Design review: a three-helix minibinder against a flavodoxin-like domain

The target is a flavodoxin-like domain-containing protein from Methanomassiliicoccales, a member of a fold family best known for binding flavin cofactors.

Target sequence: MKAVVIYDTVSEAKVTGKVAETIVSCLKANGITVDSYYVEDVAKANLKDYDCMILGAPTMAWRPSTRMRGFLDGLKGNPISGNMAATFDTQLRSFMSGNATKHMEKHLRDMGMNIVVPALLAYVETKDKKYQLREGEAQRVMTWCKELANALTPKS

Starting binder sequence: SIEERFLEEISKQAIKNAKNFKDEDELAMWFEAFVEENSDKYAELGEDFEEELEELLDELIEEFGL

Computed backbone of the complex, before any changes:
Amino acid sequence: MKAVVIYDTVSEAKVTGKVAETIVSCLKANGITVDSYYVEDVAKANLKDYDCMILGAPTMAWRPSTRMRGFLDGLKGNPISGNMAATFDTQLRSFMSGNATKHMEKHLRDMGMNIVVPALLAYVETKDKKYQLREGEAQRVMTWCKELANALTPKS
Amino acid sequence: SIEERFLEEISKQAIKNAKNFKDEDELAMWFEAFVEENSDKYAELGEDFEEELEELLDELIEEFGL
């Protein structure tokens, strides 16, 4: 089992990138071989080596970031050897109902991929004019990673 | 309506800040933050009003050439 995390991060605090690093560390601690690429560096990867693709991006008012959308739009079909996928975002807790993972999951499903766990919606806040994870969200990320690792390592 | 006034205020403030938006993502970040900071004044947001907000964001992206 090999997984790849492909992520975009936009704010100066790079909160989505830090969530991606936590996911990578947590999956490794749970026995999953995993690599990580910033979305603009994905051309350096051989995506056909992977069984699962994990996409992460900040929500930019109902949508994933423009670079993540560009990555998805450039795909002509499932780019990995397996068909497993998962998504995560970072978002302000706002009244808006949309999120980046809805768009990403639609794209993945349209390519015939299997979304193996519910998306992780990681909530952020602004503090001193900088984005950061809300209190308790780091634990939610770790809990989600354990659920994902279980889904990737089927046991009876 | 209260919703129409909110849309007008968003548009006014976006225009005032237009030179600060380097790309679509910066406008979207500003837009989301503005709505969150000011939603207390404008009652509960419904699905129809969210659609109007998203349409406004699309119009601003196009208008600013982003």
């Amino acid at each position: 089992m090999k997984a790849v995390v492909i992520y975009d991060t936009v704010s100066e605090a790079k909160v989505t990138g830090k969530v991606a690093e936590t996911i990578v560390s947590c999956l490794k601690a749970n026995g999953i071989t995993v690599d990580s690429y910033y979305v603009e560096d994905v051309a350096k990867a051989n995506l056909k080596d992977y069984d699962c693709m994990i996409l992460g991006a900040p929500t930019m008012a109902w949508r994933p970031s423009t670079r993540m959308r560009g990555f998805l739009d450039g795909l002509k079909g499932n780019p990995i050897s397996g068909n497993m996928a998962a998504t995560f975002d970072t978002q302000l807790r706002s009244f808006m109902s949309g999120n980046a993972t809805k768009h990403m999951e639609k794209h993945l499903r349209d390519m015939g991929m299997n979304i193996v766990v519910p998306a992780l919606l990681a909530y952020v806040e602004t503090k001193d004019k900088k984005y950061q994870l809300r209190e308790g969200e780091a634990q939610r990320v770790m809990t989600w990673c354990k659920e994902l690792a279980n889904a990737l390592t089927p046991k009876s | 309506s209260i919703e129409e006034r909110f849309l007008e205020e968003i548009s006014k403030q976006a225009i005032k800040n237009a030179k600060n938006f380097k790309d679509e993502d910066e406008l979207a970040m500003w837009f989301e933050a503005f709505v969150e900071e000011n939603s207390d004044k404008y009652a509960e947001l419904g699905e129809d009003f969210e659609e109007e907000l998203e349409e406004l964001l699309d119009e601003l992206i196009e208008e600013f050439g982003l």

Everything said here about structure and binding is a computational inference, not a laboratory observation.

The site is built mostly from target loops. One stretch runs from Thr59 through Met60, Ala61, Trp62 and Arg63 to Thr66, where a helix begins. A second runs from Leu92 to Gly98 and includes Phe95, Met96 and Ser97. Asp8, Val10 and Ser11 lie at one edge. The binder covers this surface with its second and third helices. On helix 2, binder Asp25 hydrogen-bonded to target Thr66, Met29 sat among Ser11, Met60 and Tyr131, and Glu32 lay over Ala61, Leu92 and Met96. On helix 3, binder Glu50 hydrogen-bonded to target Ser97, while Leu53, Glu54 and Leu57 lined Trp62. Each variant below is compared with the incumbent, the best design up to that point.

The first variant was E32D/E50I. Binder Glu32 touched target Ala61, Leu92 and Met96; binder Glu50 touched Met96 and hydrogen-bonded to Ser97. The result was predicted parity, so the start remained the incumbent. Asp32 kept only Ala61, hydrogen-bonding to its backbone, and Ile50 moved to Trp62. Elsewhere, binder Glu36 gained a salt bridge with target Arg134 while Glu54 lost one with Arg63, so gains and losses may have cancelled.

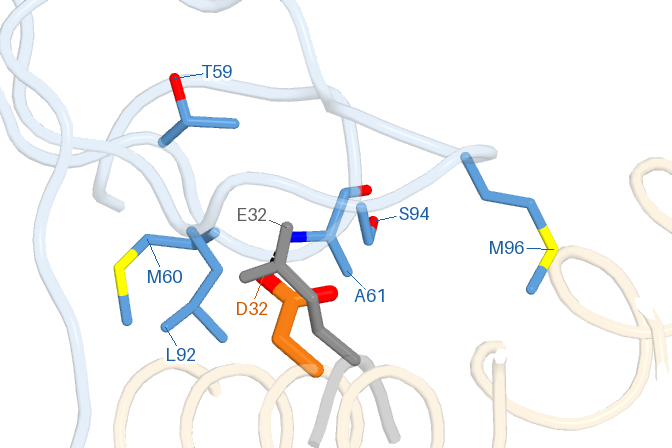
Close-up of E32D, with the old side chain gray, the new one orange and the target's residues, including Ala61, Leu92 and Met96, blue. Each close-up shows one of several predicted models, with close polar atoms joined by dashes; a bond that most other predictions lack is treated as absent in the text.

E32L changed the same helix 2 position alone, replacing the acid that touched target Ala61, Leu92 and Met96 with a nonpolar side chain of similar size. It brought a predicted loss, and the incumbent stayed. The model gave no reliable placement for Leu32, so new contacts cannot be read; losing the negative charge is a likely reason.

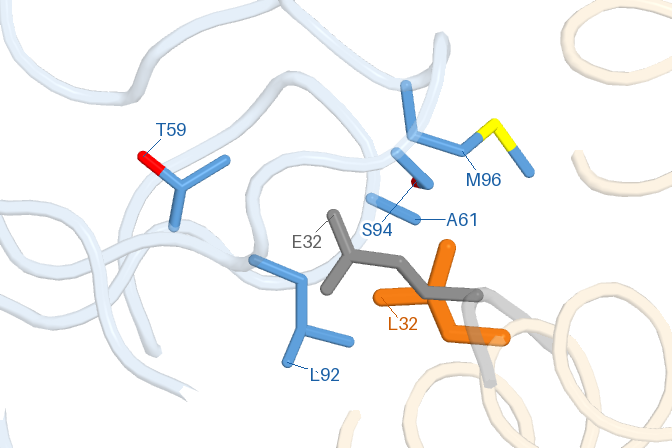
Close-up of E32L beside target Ala61, Leu92 and Met96.

A28L/E32K/E36M altered three helix 2 residues. Binder Ala28 rested on target Met60, Glu32 had the contacts already described, and Glu36 only grazed Arg93 and Ser94. This was a predicted loss, and the incumbent held. The new side chains could not be placed with confidence. Lysine reverses the charge at position 32, which may have contributed, but the three changes cannot be separated.

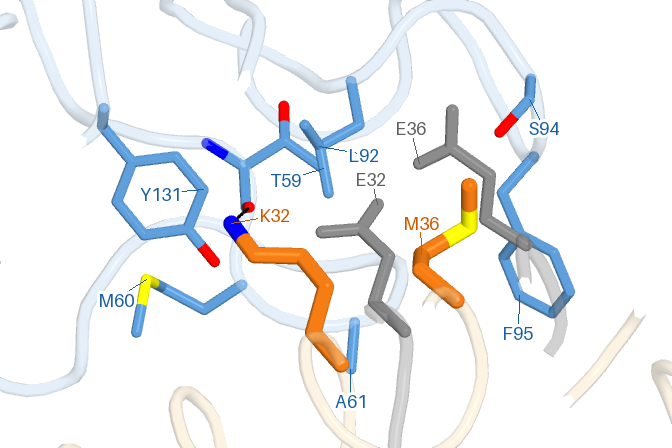
Close-up of E32K and E36M near target Ala61, Leu92, Ser94 and Phe95.

A28K/E32I/S39Y combined the Met60-facing alanine and the Ala61-facing glutamate with binder Ser39, which touched target Phe95. Again the outcome was a predicted loss, leaving the incumbent in place. With no dependable pose, the contacts do not say which change mattered; the longer side chain at 28 and the lost charge at 32 are both candidates.

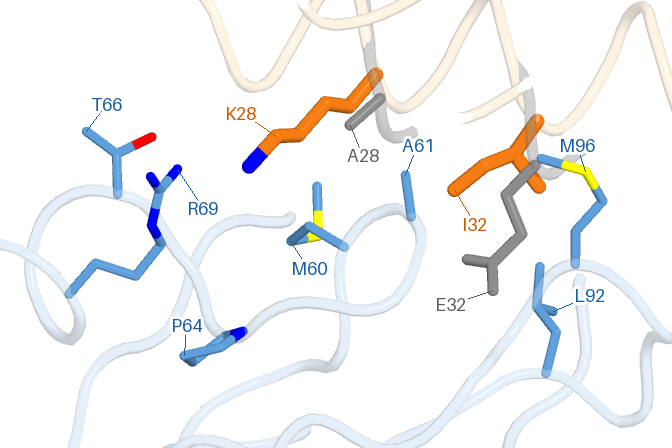
Close-up of E32I and A28K near target Met60, Ala61, Leu92 and Met96.

D25W/D58Q touched both helices. Binder Asp25 hydrogen-bonded to the side chain and backbone of target Thr66 and contacted Val10, Met60 and Ser65, despite lying near the like-charged Asp8. Binder Asp58 formed a salt bridge with target Arg63. The pair gave a predicted loss and was not carried forward. No trustworthy arrangement emerged. Tryptophan is far bulkier than aspartate and lacks its charge, a plausible part of the cause, though glutamine also gave up the charge facing Arg63.

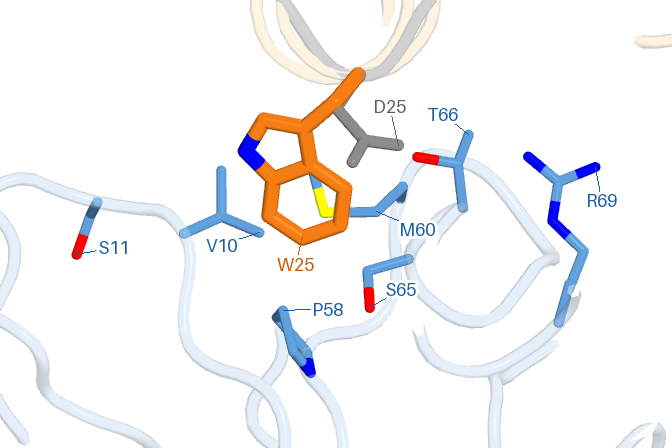
Close-up of D25W, laid onto the earlier design's pose, near target Val10, Met60, Ser65 and Thr66.

D25T/M29Y kept a small polar residue at 25, in place of the aspartate bound to target Thr66, and put an aromatic ring at 29, where methionine touched Ser11, Met60 and Tyr131. A predicted loss followed, and the incumbent was unchanged. The interface was not resolved confidently. Threonine can hydrogen-bond but carries no charge, which may matter; the effect of the tyrosine cannot be split from it.

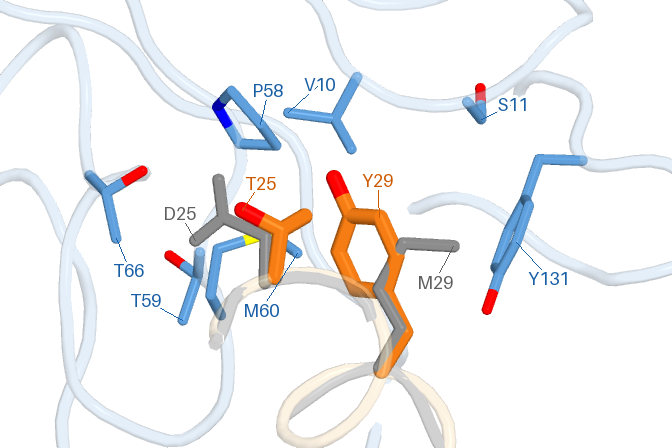
Close-up of D25T and M29Y, laid onto the earlier design's pose, near target Ser11, Met60, Thr66 and Tyr131.

E24Q/A33G/E50K removed two acids. Binder Glu24 made salt bridges with target Arg63 and Arg69 and touched Thr66; Ala33 came only marginally near Leu92; Glu50 met Met96 and Ser97. The combination was a predicted loss, so the incumbent stood. Its binding pose was uncertain. Weaker charge pairing at 24 is one possible reason, with the reversed charge at 50 another.

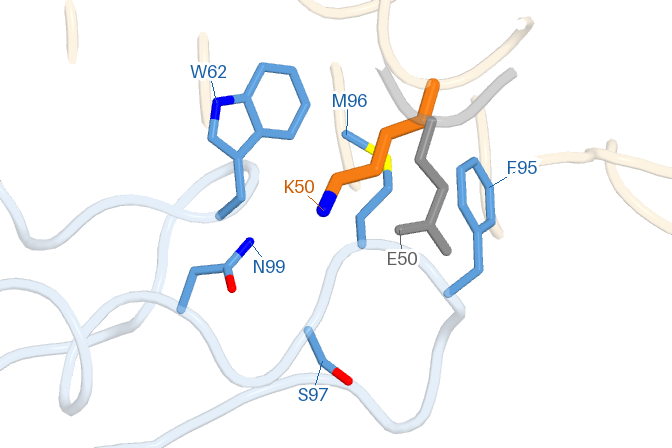
Close-up of E50K near target Trp62, Phe95, Met96 and Ser97.

E54K was a single change on helix 3, where binder Glu54 lay against target Trp62 and formed a salt bridge with Arg63. It earned a predicted gain and became the incumbent. Lys54 kept the Trp62 contact but not the salt bridge, while binder Glu50 newly contacted and hydrogen-bonded to Trp62. That added Glu50 contact may explain the result; the lost salt bridge alone would suggest the opposite.

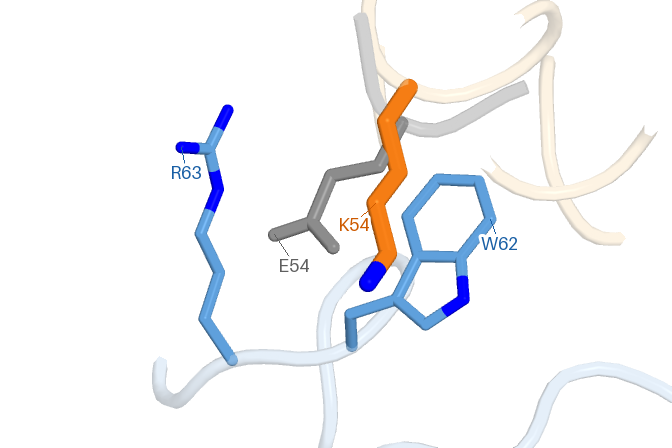
Close-up of E54K beside target Trp62 and Arg63.

L45M/I61L, built on the Lys54 design, exchanged one nonpolar residue for another at two places. Binder Leu45, in a loop, touched target Phe95; Ile61 was only marginally close to Arg63. The outcome was a predicted loss, and the Lys54 design remained the incumbent. Met45 held no lasting target contact, and binder Ser39 also lost Phe95, though Tyr42 gained it. Poorer coverage of Phe95 by Leu45 is a tentative reason.

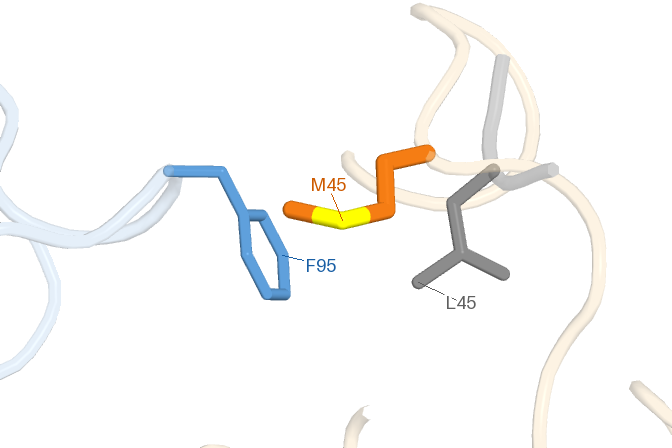
Close-up of L45M near target Phe95.

M29Q tested position 29 alone. In this incumbent, binder Met29 touched target Ser11 and Tyr131. Glutamine, similar in length but polar, produced a predicted loss and was dropped. The model did not place it reliably. The likeliest reason is that a polar side chain suits this partly nonpolar pocket less well than methionine.

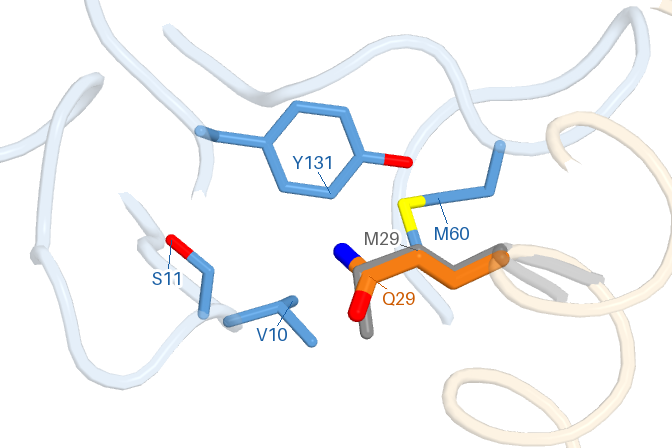
Close-up of M29Q near target Val10, Ser11, Met60 and Tyr131.

M29Y/D58E paired an aromatic ring at that position with a longer acid at 58, where binder Asp58 made its salt bridge with target Arg63. The predicted loss was large, and the incumbent stayed. No confident contacts were available. Tyrosine's bulk and rigidity may be at fault, but the glutamate changed too, even though it kept the charge.

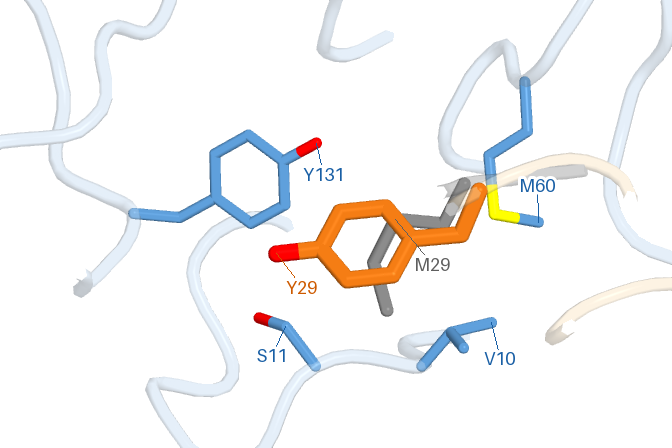
Close-up of M29Y near target Val10, Ser11, Met60 and Tyr131.

D25N/E50L/L57M changed three contact residues: binder Asp25 at target Thr66, Glu50 hydrogen-bonded to Trp62 and Ser97, and Leu57 against Trp62. Here too came a large predicted loss, with no change of incumbent. The pose was unreliable. Two negative charges disappeared together, a reasonable suspect, but the share of each change is unknown.

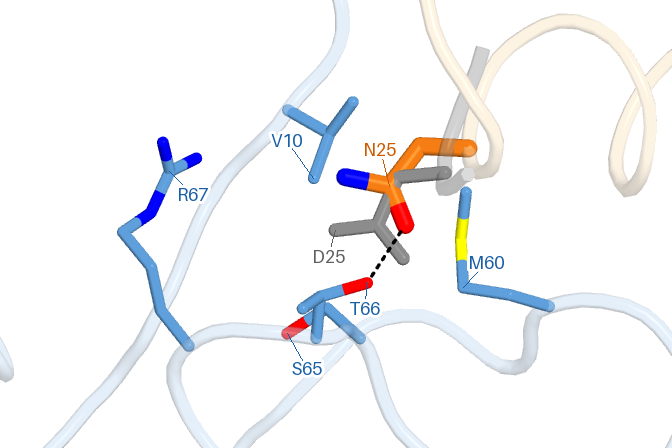
Close-up of D25N near target Val10, Met60, Ser65 and Thr66.

D25R isolated position 25, swapping the aspartate that held target Thr66 for a long, positively charged residue near Asp8. It was a predicted loss, and the incumbent was kept. Arginine's placement was not credible enough to interpret. Opposite charge to Asp8 evidently did not compensate in the model; the loss of a compact acid at Thr66 probably counted for more.

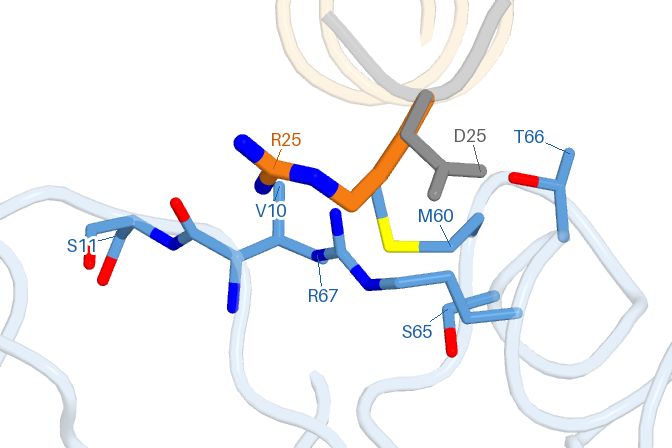
Close-up of D25R, laid onto the earlier design's pose, near target Val10, Ser65, Thr66 and Arg67.

V35L/E36K/D58P changed binder Val35, which touched target Phe95 and Met96, Glu36, which touched Ser94, and Asp58, paired with Arg63. The result was a large predicted loss, and nothing was carried forward. No secure pose was found. Proline commonly disrupts helices, so P58 is a strong suspect within helix 3, though not a proven one.

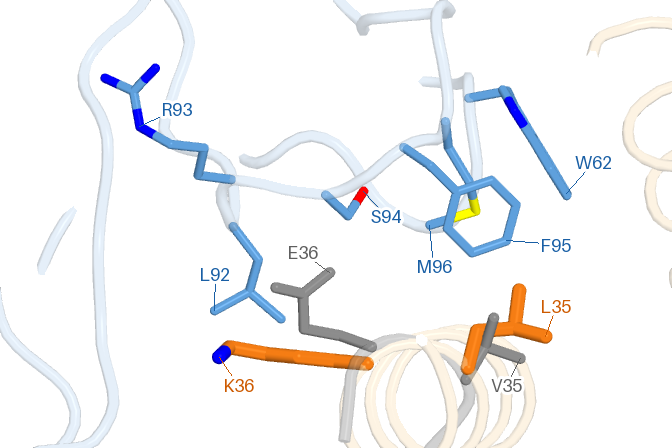
Close-up of E36K and V35L near target Leu92, Ser94, Phe95 and Met96.

A28W/E36Q placed a very large ring where binder Ala28 met target Met60, and a neutral residue where Glu36 touched Ser94. This variant also took a large predicted loss, leaving the incumbent as it was. The model could not settle its contacts. Tryptophan's size at a close-packed alanine is the simplest explanation, with the change at 36 unresolved.

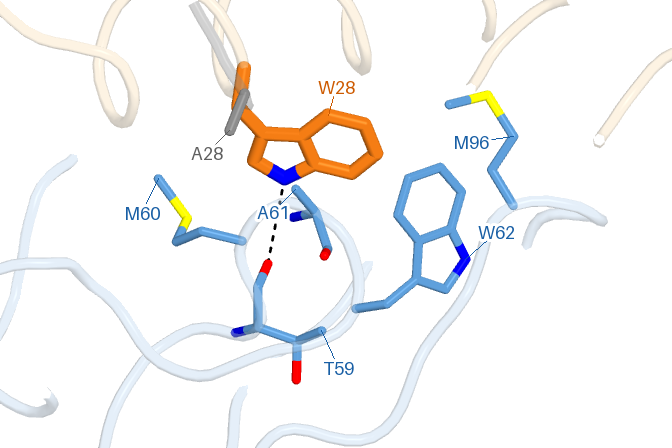
Close-up of A28W near target Met60, Ala61, Trp62 and Met96.

E32D/L57F returned aspartate to position 32, where glutamate touched target Ala61, Leu92 and Met96, and put phenylalanine where Leu57 met Trp62. It gave a predicted gain and became the incumbent. Asp32 hydrogen-bonded to the backbone of Ala61, and Phe57 touched Ala61 rather than Trp62. A closer fit around Ala61 is possible, but credit cannot be divided between the two.

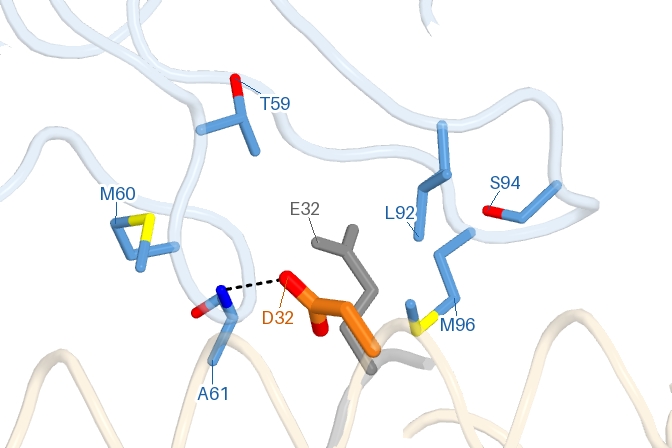
Close-up of E32D near target Ala61, Leu92 and Met96.

E52G, on helix 3, replaced a binder glutamate with no steady target contact. The prediction was essentially level, so the incumbent was retained. Gly52 also touched nothing. Binder Phe31 and Val35 gained target Met96, and Phe49 gained Phe95, yet these contacts brought no predicted advantage; the contacts do not explain why.

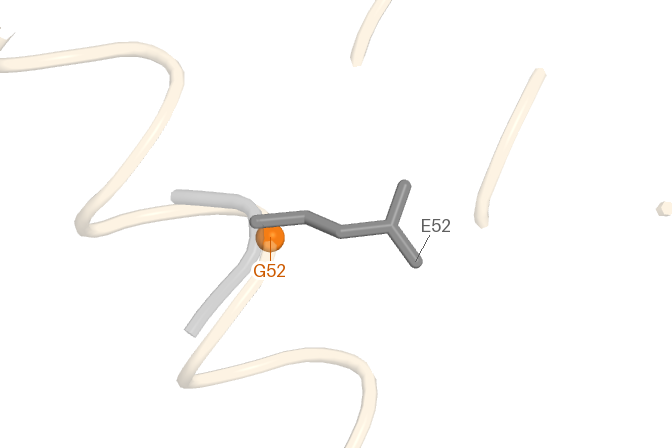
Close-up of E52G, with no target residue close enough to be drawn.

Q13E/A33L/E36V changed binder Gln13 on helix 1, which had no steady target contact; Ala33, only slightly near target Leu92 and Tyr131; and Glu36, which touched Leu92 and paired with Arg134. This was a predicted gain, and the variant became the incumbent. Leu33 reached Leu92 and Thr126, while Val36 kept Leu92 without the salt bridge. Greater nonpolar coverage of Leu92 is a plausible reason, but the three changes were not tested apart.

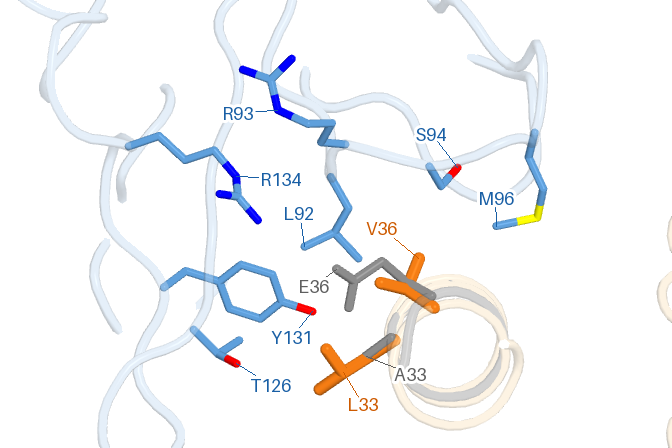
Close-up of E36V and A33L near target Leu92, Thr126, Tyr131 and Arg134.

E50M tested one helix 3 residue in that background. Binder Glu50 hydrogen-bonded to target Trp62 and Ser97 and also touched Met96. Methionine gave a predicted loss, and the incumbent stayed. Met50 retained only Met96, and binder Ala28 and Met29 lost some neighboring contacts. The missing hydrogen bonds are the likely reason.

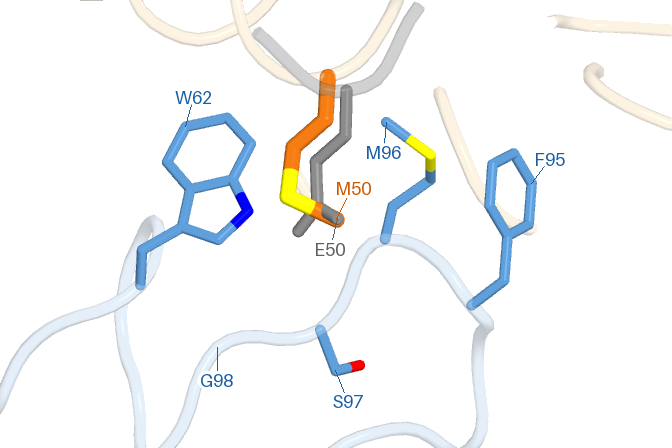
Close-up of E50M near target Trp62, Met96 and Ser97.

The best design overall was therefore the Q13E/A33L/E36V variant, which also carried E54K and E32D/L57F. Its predicted advantage over the start was large, with a confidently modelled interface.

Final binder sequence: SIEERFLEEISKEAIKNAKNFKDEDELAMWFDLFVVENSDKYAELGEDFEEELKELFDELIEEFGL

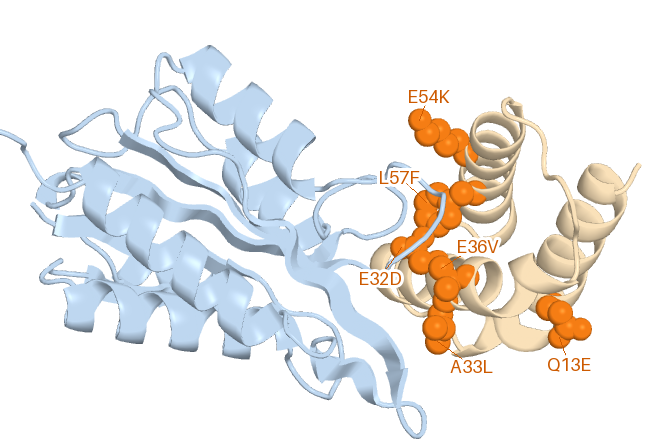
The whole final complex, with the target pale blue, the binder pale orange and the side chains that differ from the start shown as orange spheres.

For this target, the predictions favor a compact acid at binder position 25, against target Thr66: tryptophan, threonine, asparagine and arginine all accompanied losses, and arginine did so alone. They favor methionine at 29, among Val10, Ser11, Met60 and Tyr131; glutamine failed alone, and tyrosine failed in two combinations. Position 32 should stay acidic near Ala61. Leucine lost by itself, whereas aspartate was neutral in one pairing and part of a gain in another.

Glutamate is the safer choice at 50, where it can hydrogen-bond to Trp62 and Ser97. Methionine lost alone and lysine and leucine lost in combinations, although isoleucine was tolerated in an early pairing. Lysine at 54 has the clearest support of any replacement, since it gained alone while keeping contact with Trp62. Phenylalanine at 57, leucine at 33 and valine at 36 belong to successful combinations, so their individual value is unproven.

Other cautions are weaker. Large or long residues at 28, against Met60, appeared only in losing combinations, as did every replacement of Asp58, including proline. Keeping alanine at 28, Glu24 near Arg63 and Arg69, and Leu45 near Phe95 is prudent, not proven. Overall, the predictions favor nonpolar coverage of Leu92, Phe95 and Met96, framed by well-placed acids at 25, 32 and 50, and they warn against trading those acids for grease or positive charge.